Recognition of an HPr domain by a nanobody

The target, an HPr domain-containing protein from Bacteria candidate phyla, presents a site with two kinds of chemistry. A helix displays methionine, leucine and threonine side chains, while the neighbouring strand and loop offer valines, acidic groups and exposed backbone. A binder has to cover the nonpolar surface while providing partners for the polar groups that it takes out of water.

The target sequence is: MIREKITILNENGLHALPASRFVRLAEKFKSDVTIAKDDVEVSGKSIMGILTLACEKGSKVVLTTSGDDEEKAMNALRKILEGQD

The starting binder, a nanobody of 123 residues, is: EVQLVESGGGLVKPGGSLRLSCAASGFTFSDYSMAWFRQAPGKEREFVSAILTDGSVQYARSVKGRFTISRDNAKNSLYLQMNSLRAEDTAVYYCAAVENFLLLLRPEAQEYWGQGTLVTVSS

Predicted structure:
């Protein structure tokens, strides 16, 4: 299990398009993916769940990946949150 | 005409379990995101858990792994299984509903509320 506190640097946060990209990428990994903001945790594989967090640029979130490919999942998903993908 | 009626609250020792139910009527249940909120004496009402129309669930970090939310659209019912209860879980638990899932985490934006059911966790 890998757990990282990440500040979202993507200009559009996790609204519509970035949220869709995040979920589609997360679904490619076997690991469980969760993202939390303000002490509310949602599945990183749920588009509706991610949208309820209302993450914007500058939002501080906790990303957690747990499973056989947890390191690859964390690295890939961090890039989306940080605006590198 | 809309009603949300909670039941299942009571007195339980730390480490115990309770199952809350919320019976809904007067609206198309399957179109609504459903949530549990709670309010301890002297505190603001706080989010506990939610289940969206696509079946996805959300939990406050303080209850994750101990509480399980579920819904039965055929019975118009929402449930909260509470395990490993702690003193800090003592509160009045409220069932709530909102159609616009983007407002799910905002107590002030819920369209319907139940009357609440008291859960007391005490040794």
């Amino acid at each position: 299990m890998i757990r990282e506190k990440i500040t979202i640097l993507n200009e559009n946060g996790l609204h519509a398009l970035p949220a869709s990209r995040f979920v589609r990428l997360a679904e490619k990994f076997k690991s469980d993916v969760t993202i939390a903001k303000d002490d509310v945790e949602v599945s990183g594989k749920s588009i509706m769940g991610i949208l309820t967090l209302a993450c914007e640029k500058g939002s501080k979130v906790v990303l957690t990946t747990s499973g056989d490919d947890e390191e690859k999942a964390m690295n890939a998903l961090r890039k989306i949150l940080e605006g590198q993908d | 005409e809309v009603q949300l009626v909670e039941s299942g609250g009571g007195l339980v020792k730390p480490g115990g379990s309770l199952r809350l139910s919320c019976a809904a009527s007067g609206f198309t249940f399957s179109d609504y995101s459903m949530a549990w909120f709670r309010q301890a004496p002297g505190k603001e009402r706080e989010f506990v858990s939610a289940i969206l129309t696509d079946g996805s669930v959300q939990y406050a970090r303080s209850v994750k792994g101990r509480f399980t939310i579920s819904r039965d659209n055929a019975k118009n019912s929402l449930y909260l299984q509470m395990n490993s209860l702690r003193a800090e879980d003592t509160a009045v638990y409220y069932c709530a509903a909102v159609e616009n899932f983007l407002l799910l985490l905002r107590p002030e934006a819920q369209e319907y509320w139940g009357q609440g059911t008291l859960v007391t966790v005490s040794s």

Numbering runs sequentially along each chain and follows no antibody convention. Every structure and binding outcome described here is computed, and none is measured.

In the starting complex, the binder's CDR2 loop spans the target's helix and strand, CDR3 lies against target Met48, Leu51, Thr52 and Val40, and framework residues meet target Asp39, Val40 and Glu41. Each round makes substitutions in the parent, the best design so far, and compares the variant with it.

Round 1. Changing binder Ser56 to Asp is predicted to disfavour complex formation relative to the parent. This CDR2 serine forms a hydrogen bond with target Ser46, whereas the aspartate variant has no reliable bound structure. A larger, charged group may be harder to accommodate and desolvate here than a neutral hydroxyl. The parent is kept.

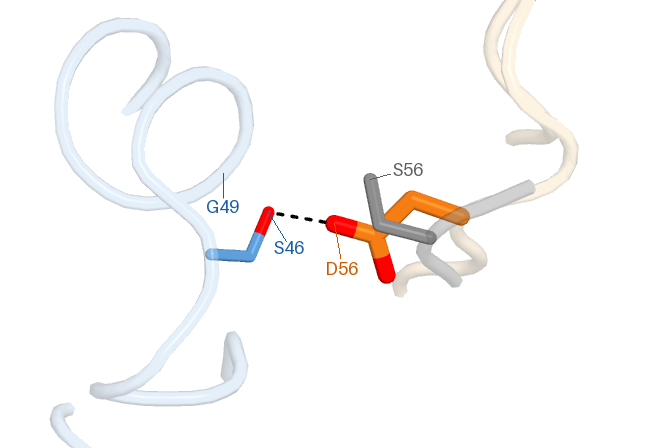
Binder Ser56 to Asp beside target Ser46 and Gly49, with the old side chain in gray, the new one in orange and target residues in blue. Each close-up shows one of several predicted models, with close polar atoms joined by dashes; the discussion ignores those that don't recur across predictions.

Round 2. With Ser33 to Ala in CDR1 and Pro107 to Val in CDR3, the binder is expected to underperform the parent. Neither original residue touches the target consistently, and the variant cannot be placed with confidence. The contacts do not explain the loss, and both substitutions are dropped.

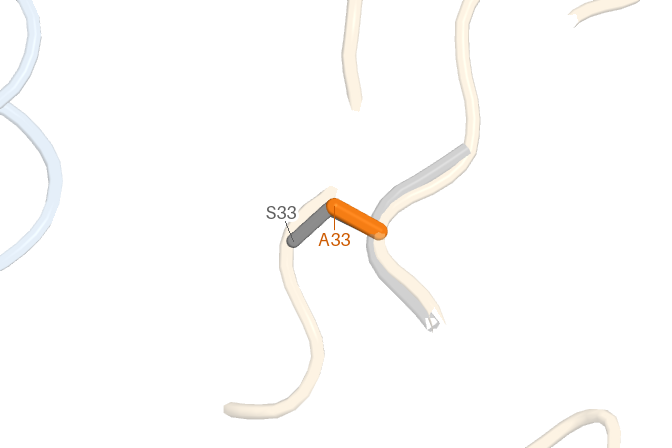
Binder Ser33 to Ala, overlaid on the parent's pose, with no target residue near enough to draw.

Round 3. After binder Tyr59 to Glu and Phe101 to Ile, the modelled interface is plausibly less stable. In the parent, Tyr59 of CDR2 makes a main-chain hydrogen bond to the backbone of target Glu41, and Phe101 of CDR3 rests on target Met48, Leu51 and Thr52. The variant's binding geometry is uncertain. Either an acid near Glu41 or the loss of the ring at 101 could be responsible, and neither substitution is retained.

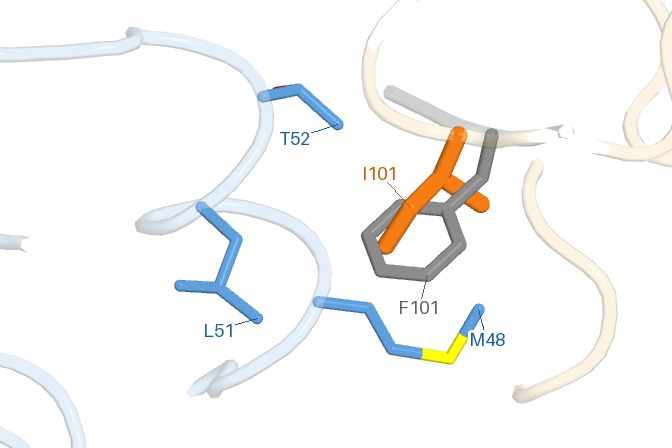
Binder Phe101 to Ile, with target Met48, Leu51 and Thr52.

Round 4. For the binder carrying Thr53 to Leu and Phe101 to Leu, predicted affinity falls relative to the parent. Thr53 in CDR2 only grazes target Met48, while Phe101 covers the helical patch that includes this methionine. No dependable pose emerges for the variant, and this round alone cannot divide the cost between the two leucines. The parent stands.

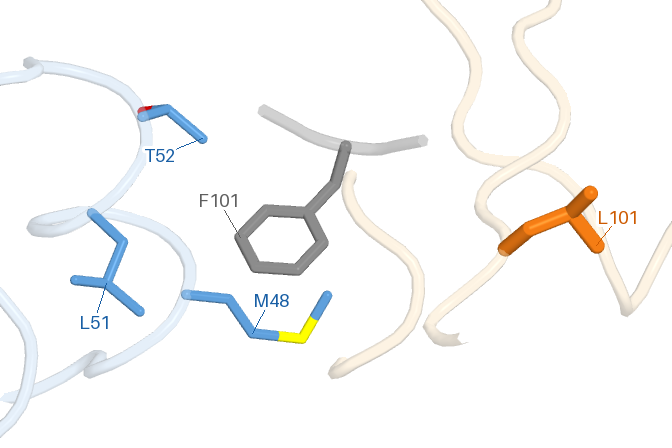
Binder Phe101 to Leu, overlaid on the parent's pose, with target Met48, Leu51 and Thr52.

Round 5. Were the binder to take on Thr53 to Trp, the predicted result would be a loss of binding. Threonine lies at the fringe of target Met48, and the tryptophan variant finds no well-defined placement. Although aromatic rings often pair well with methionine, an indole may be too bulky for this part of the loop. Thr53 stays.

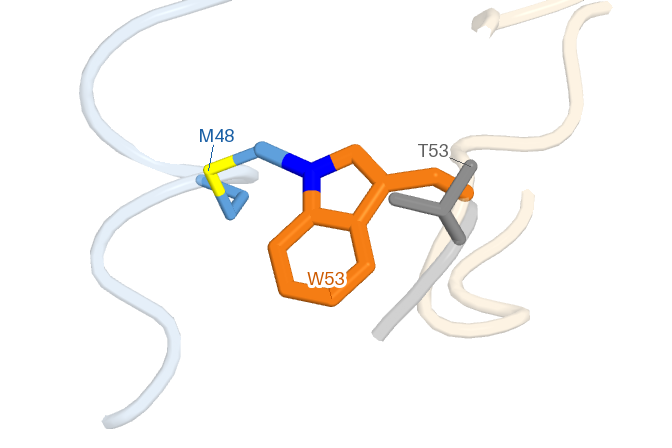
Binder Thr53 to Trp, with target Met48.

Round 6. On its own, binder Phe101 to Leu seems to disfavour complex formation in the prediction. The parent's packing against target Met48, Leu51 and Thr52 gives way to an uncertain pose. Since leucine is also nonpolar, the patch probably needs the breadth and flatness of the phenyl ring as well as its hydrophobicity. Phe101 is retained.

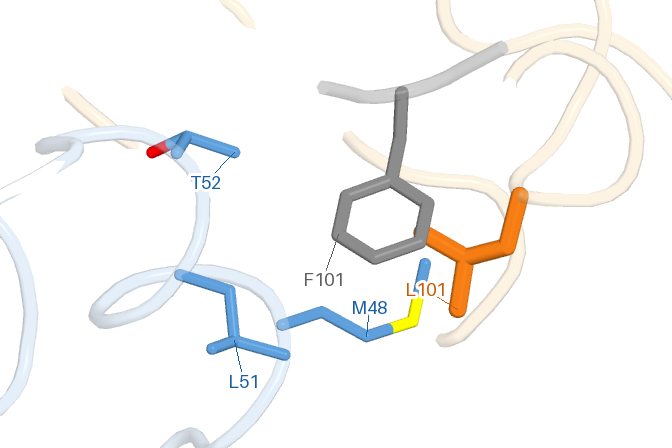
Binder Phe101 to Leu as a single substitution, overlaid on the parent's pose beside target Met48, Leu51 and Thr52.

Round 7. With Tyr59 to Met and Phe101 to Thr in place, the binder is computed to underperform the parent. Neither the backbone bond to target Glu41 nor the packing on the helix can be confirmed, because the variant has no trustworthy pose. A small, polar threonine is likely a poor replacement for the ring, though the methionine may also contribute. Both are discarded.

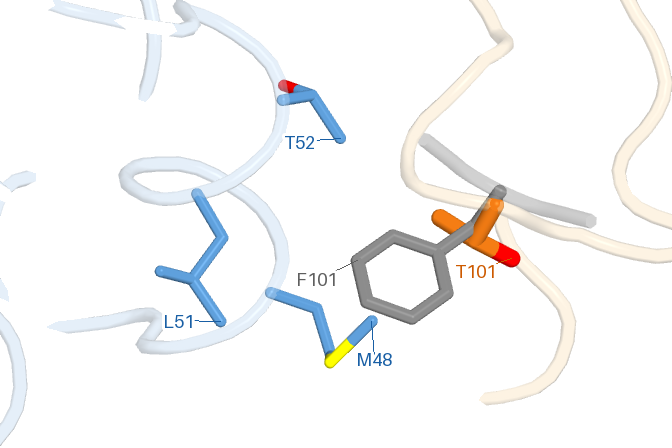
Binder Phe101 to Thr, with target Met48, Leu51 and Thr52.

Round 8. The modelled interface after binder Gln58 to Lys is plausibly less stable. This CDR2 glutamine lies against target Val42 and hydrogen-bonds to target Thr52, between strand and helix. The lysine variant is not reliably positioned, perhaps because a long, charged side chain fits badly in this largely nonpolar junction. The starting design remains the parent.

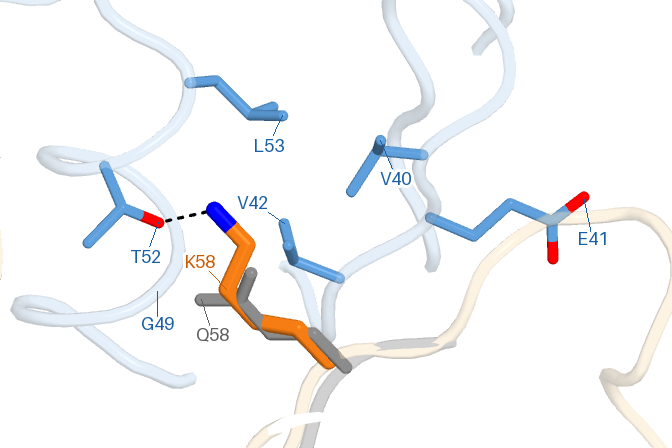
Binder Gln58 to Lys, with target Val40, Glu41, Val42, Gly49, Thr52 and Leu53.

Round 9. For the binder with Leu104 to Val, predicted affinity rises. The CDR3 leucine has no persistent contact with the target, whereas valine packs against target Thr52. Binder Gln58 and Leu105 also gain packing on that threonine. The shorter, β-branched side chain may let the loop settle closer to the helix, so that its neighbours benefit too. This variant becomes the parent.

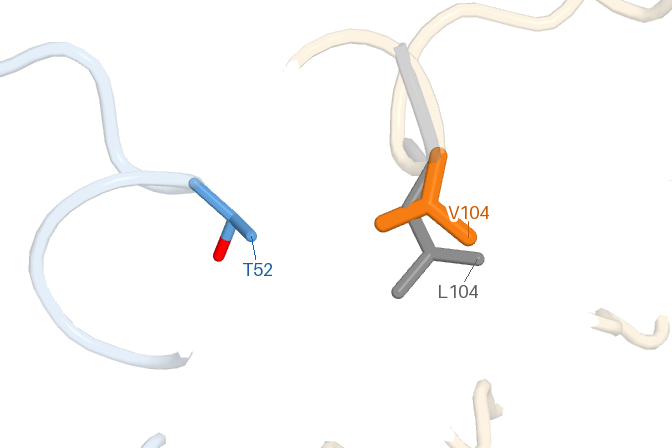
Binder Leu104 to Val, with target Thr52.

Round 10. Were the binder to adopt Ser56 to Gly, a loss of binding would be expected. In the present parent the serine only brushes target Ser46 and Met48, and glycine keeps just the light contact with Ser46. So small a difference explains little, although glycine removes a potential hydrogen-bonding group and may loosen CDR2. Ser56 stays.

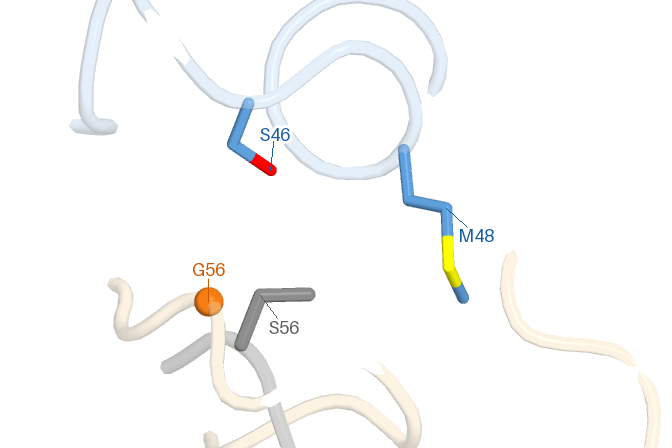
Binder Ser56 to Gly, with target Ser46 and Met48.

Round 11. Relative to the parent, binder Val104 to His is predicted to disfavour complex formation strongly. Valine sits against target Thr52, while the histidine variant has no credible bound arrangement. Together with the comparison to leucine, this suggests a space suited to a compact nonpolar group and poorly suited to a larger, polar ring. Val104 is kept.

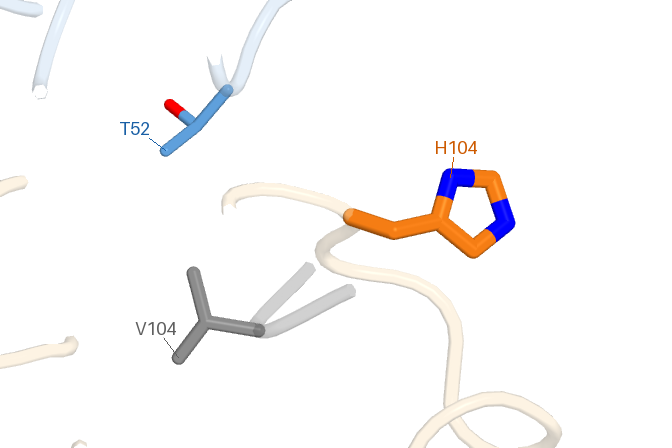
Binder Val104 to His, overlaid on the parent's pose, with target Thr52.

Round 12. With Leu52 to Phe and Phe101 to Trp, the binder is predicted to underperform the parent by a wide margin. Leu52 of CDR2 and Phe101 converge on target Met48, with Phe101 also reaching target Leu51 and Thr52. The variant's placement is unresolved. Enlarging both side chains may crowd the methionine, but their effects cannot be separated. Neither is carried forward.

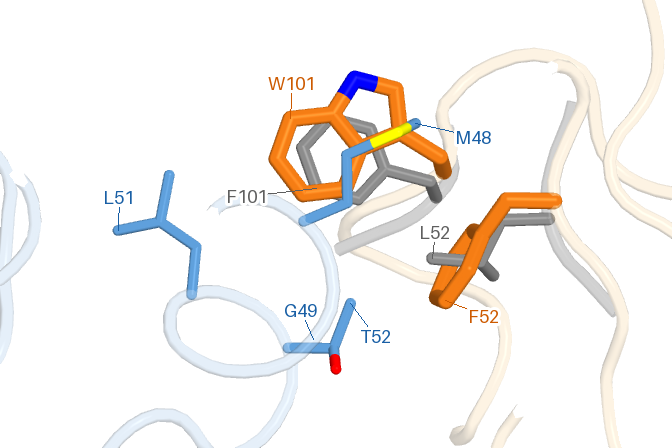
Binder Leu52 to Phe and Phe101 to Trp, with target Met48, Gly49, Leu51 and Thr52.

Round 13. After binder Gln58 to Thr, the computed interface is plausibly about as stable as before. Threonine preserves the packing on target Val42 but gives up both the packing and the hydrogen bond to target Thr52. That bond therefore appears to bring little net benefit, as often happens when water can satisfy the same groups. The parent keeps Gln58.

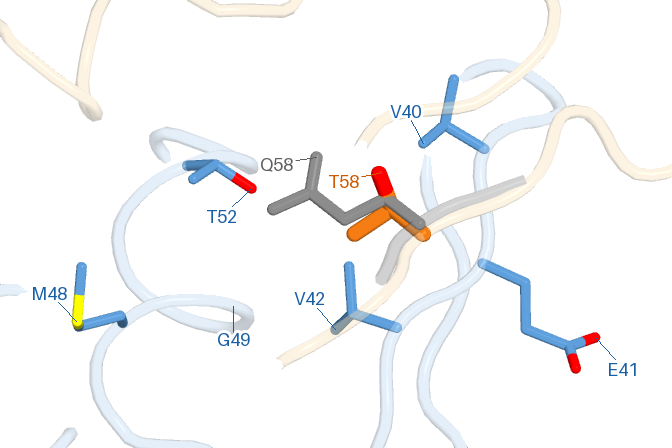
Binder Gln58 to Thr, with target Val40, Glu41, Val42, Met48, Gly49 and Thr52.

Round 14. For the binder with Asp54 to Gly, predicted affinity falls sharply. The CDR2 aspartate leans on target Met48, and without it no convincing complex is obtained. Glycine removes that packing surface and frees the backbone, so the loss may reflect both poorer cover for the methionine and a less ordered loop. Asp54 is retained.

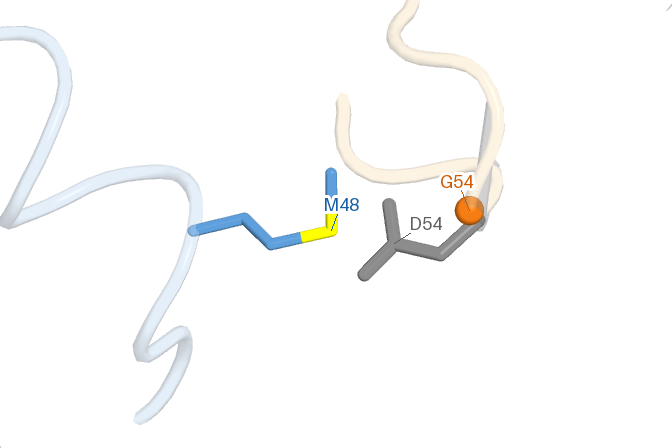
Binder Asp54 to Gly, with target Met48.

Round 15. Were the binder to take on Leu52 to Val and Tyr59 to Leu, the predicted result would be an improvement in binding. Valine still packs against target Met48, and Leu59 keeps the backbone hydrogen bond to target Glu41. Binder Lys64 gains packing on Glu41 relative to the parent, while binder Gln58 loses its hydrogen bond to target Thr52. A small adjustment in how the binder sits may explain the gain, though neither substitution can be credited alone. Both pass into the new parent.

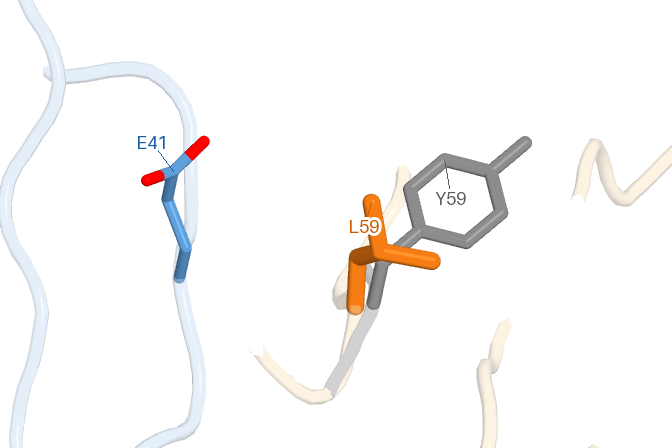
Binder Tyr59 to Leu, with target Glu41.

Round 16. Together, binder Phe101 to Leu and Val104 to Ile are computed to disfavour complex formation greatly. The parent's residues both bear on target Thr52, and Phe101 also covers target Met48 and Leu51. The variant has no secure pose. Leucine at 101 is already unfavourable alone in round 6, so the effect of isoleucine at 104 remains unknown. The parent is unchanged.

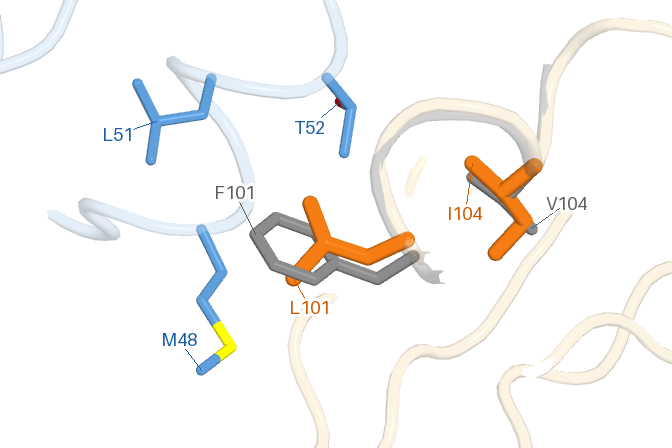
Binder Phe101 to Leu and Val104 to Ile, with target Met48, Leu51 and Thr52.

Round 17. With Gln58 to Ala in place, the binder is predicted to outperform the parent. Glutamine packs against target Val42 and Thr52, whereas alanine makes only glancing contact with these and with target Val40 and Glu41. The contacts alone do not account for the gain. Possibly an amide that no longer bonds to Thr52 costs more to bury than its packing returns, a reading consistent with the tolerance of threonine and the penalty for lysine in earlier parents. Ala58 is carried forward.

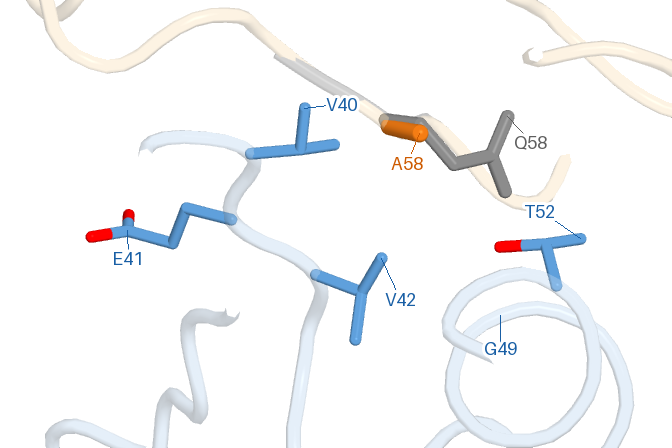
Binder Gln58 to Ala, with target Val40, Glu41, Val42, Gly49 and Thr52.

Round 18. After binder Ser56 to Leu and Leu59 to Tyr, the modelled interface is plausibly far less stable. In this parent Ser56 hydrogen-bonds to target Ser46, and Leu59 pairs with the backbone of target Glu41. The variant cannot be located reliably on the target. A bulky side chain without a hydroxyl at 56 is a reasonable suspect, but the return to tyrosine may also matter. Neither substitution is kept.

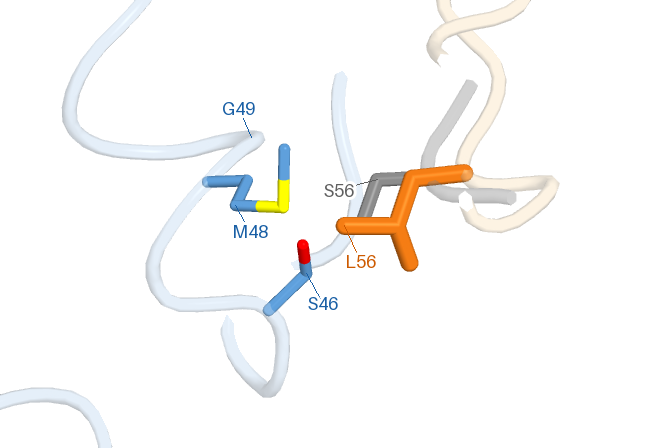
Binder Ser56 to Leu, with target Ser46, Met48 and Gly49.

The best design overall is that of round 17, which carries Leu52 to Val, Gln58 to Ala, Tyr59 to Leu and Leu104 to Val. It is predicted to bind far better than the starting design, and its interface is modelled with confidence.

Its sequence is: EVQLVESGGGLVKPGGSLRLSCAASGFTFSDYSMAWFRQAPGKEREFVSAIVTDGSVALARSVKGRFTISRDNAKNSLYLQMNSLRAEDTAVYYCAAVENFLLVLRPEAQEYWGQGTLVTVSS

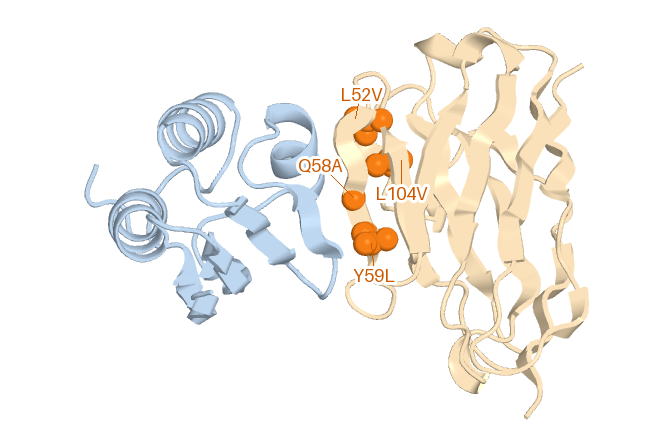
The whole final complex, with the target in pale blue, the binder in pale orange and the side chains that differ from the start as orange spheres.

On the target's helix, the predictions favour a closely fitted, mostly nonpolar cover. Binder Phe101 spans target Met48, Leu51 and Thr52, and every variant that replaces it fares worse, although only leucine is tested alone. Binder Val52 and Asp54 also meet Met48, Leu102 meets Leu51, and a compact Val104 joins Leu105 on Thr52. Beside the helix, the small neutral hydroxyl of binder Ser56 is the preferred partner for target Ser46.

Along the strand and its adjoining loop, the favoured design pairs the backbones of binder Leu59 and Arg61 with those of target Glu41 and Asp39, respectively. Binder Arg61 and Lys64 form salt bridges to Glu41, although Arg61 also lies near the like charge of target Arg3, and binder Phe47 and Leu105 cover target Val40. The roles of binder positions 47, 61, 64, 102 and 105 rest on modelled contacts alone, since none is varied. At binder position 58, between strand and helix, a small uncharged side chain is favoured, and a hydrogen bond to Thr52 appears dispensable.

The predictions weigh against an acid at binder position 56, lysine at 58, glycine at 54 or 56, tryptophan at 53, histidine at 104 and loss of the phenyl ring at 101. They favour keeping that ring and the backbone pairing, with compact side chains where the binder approaches the helix.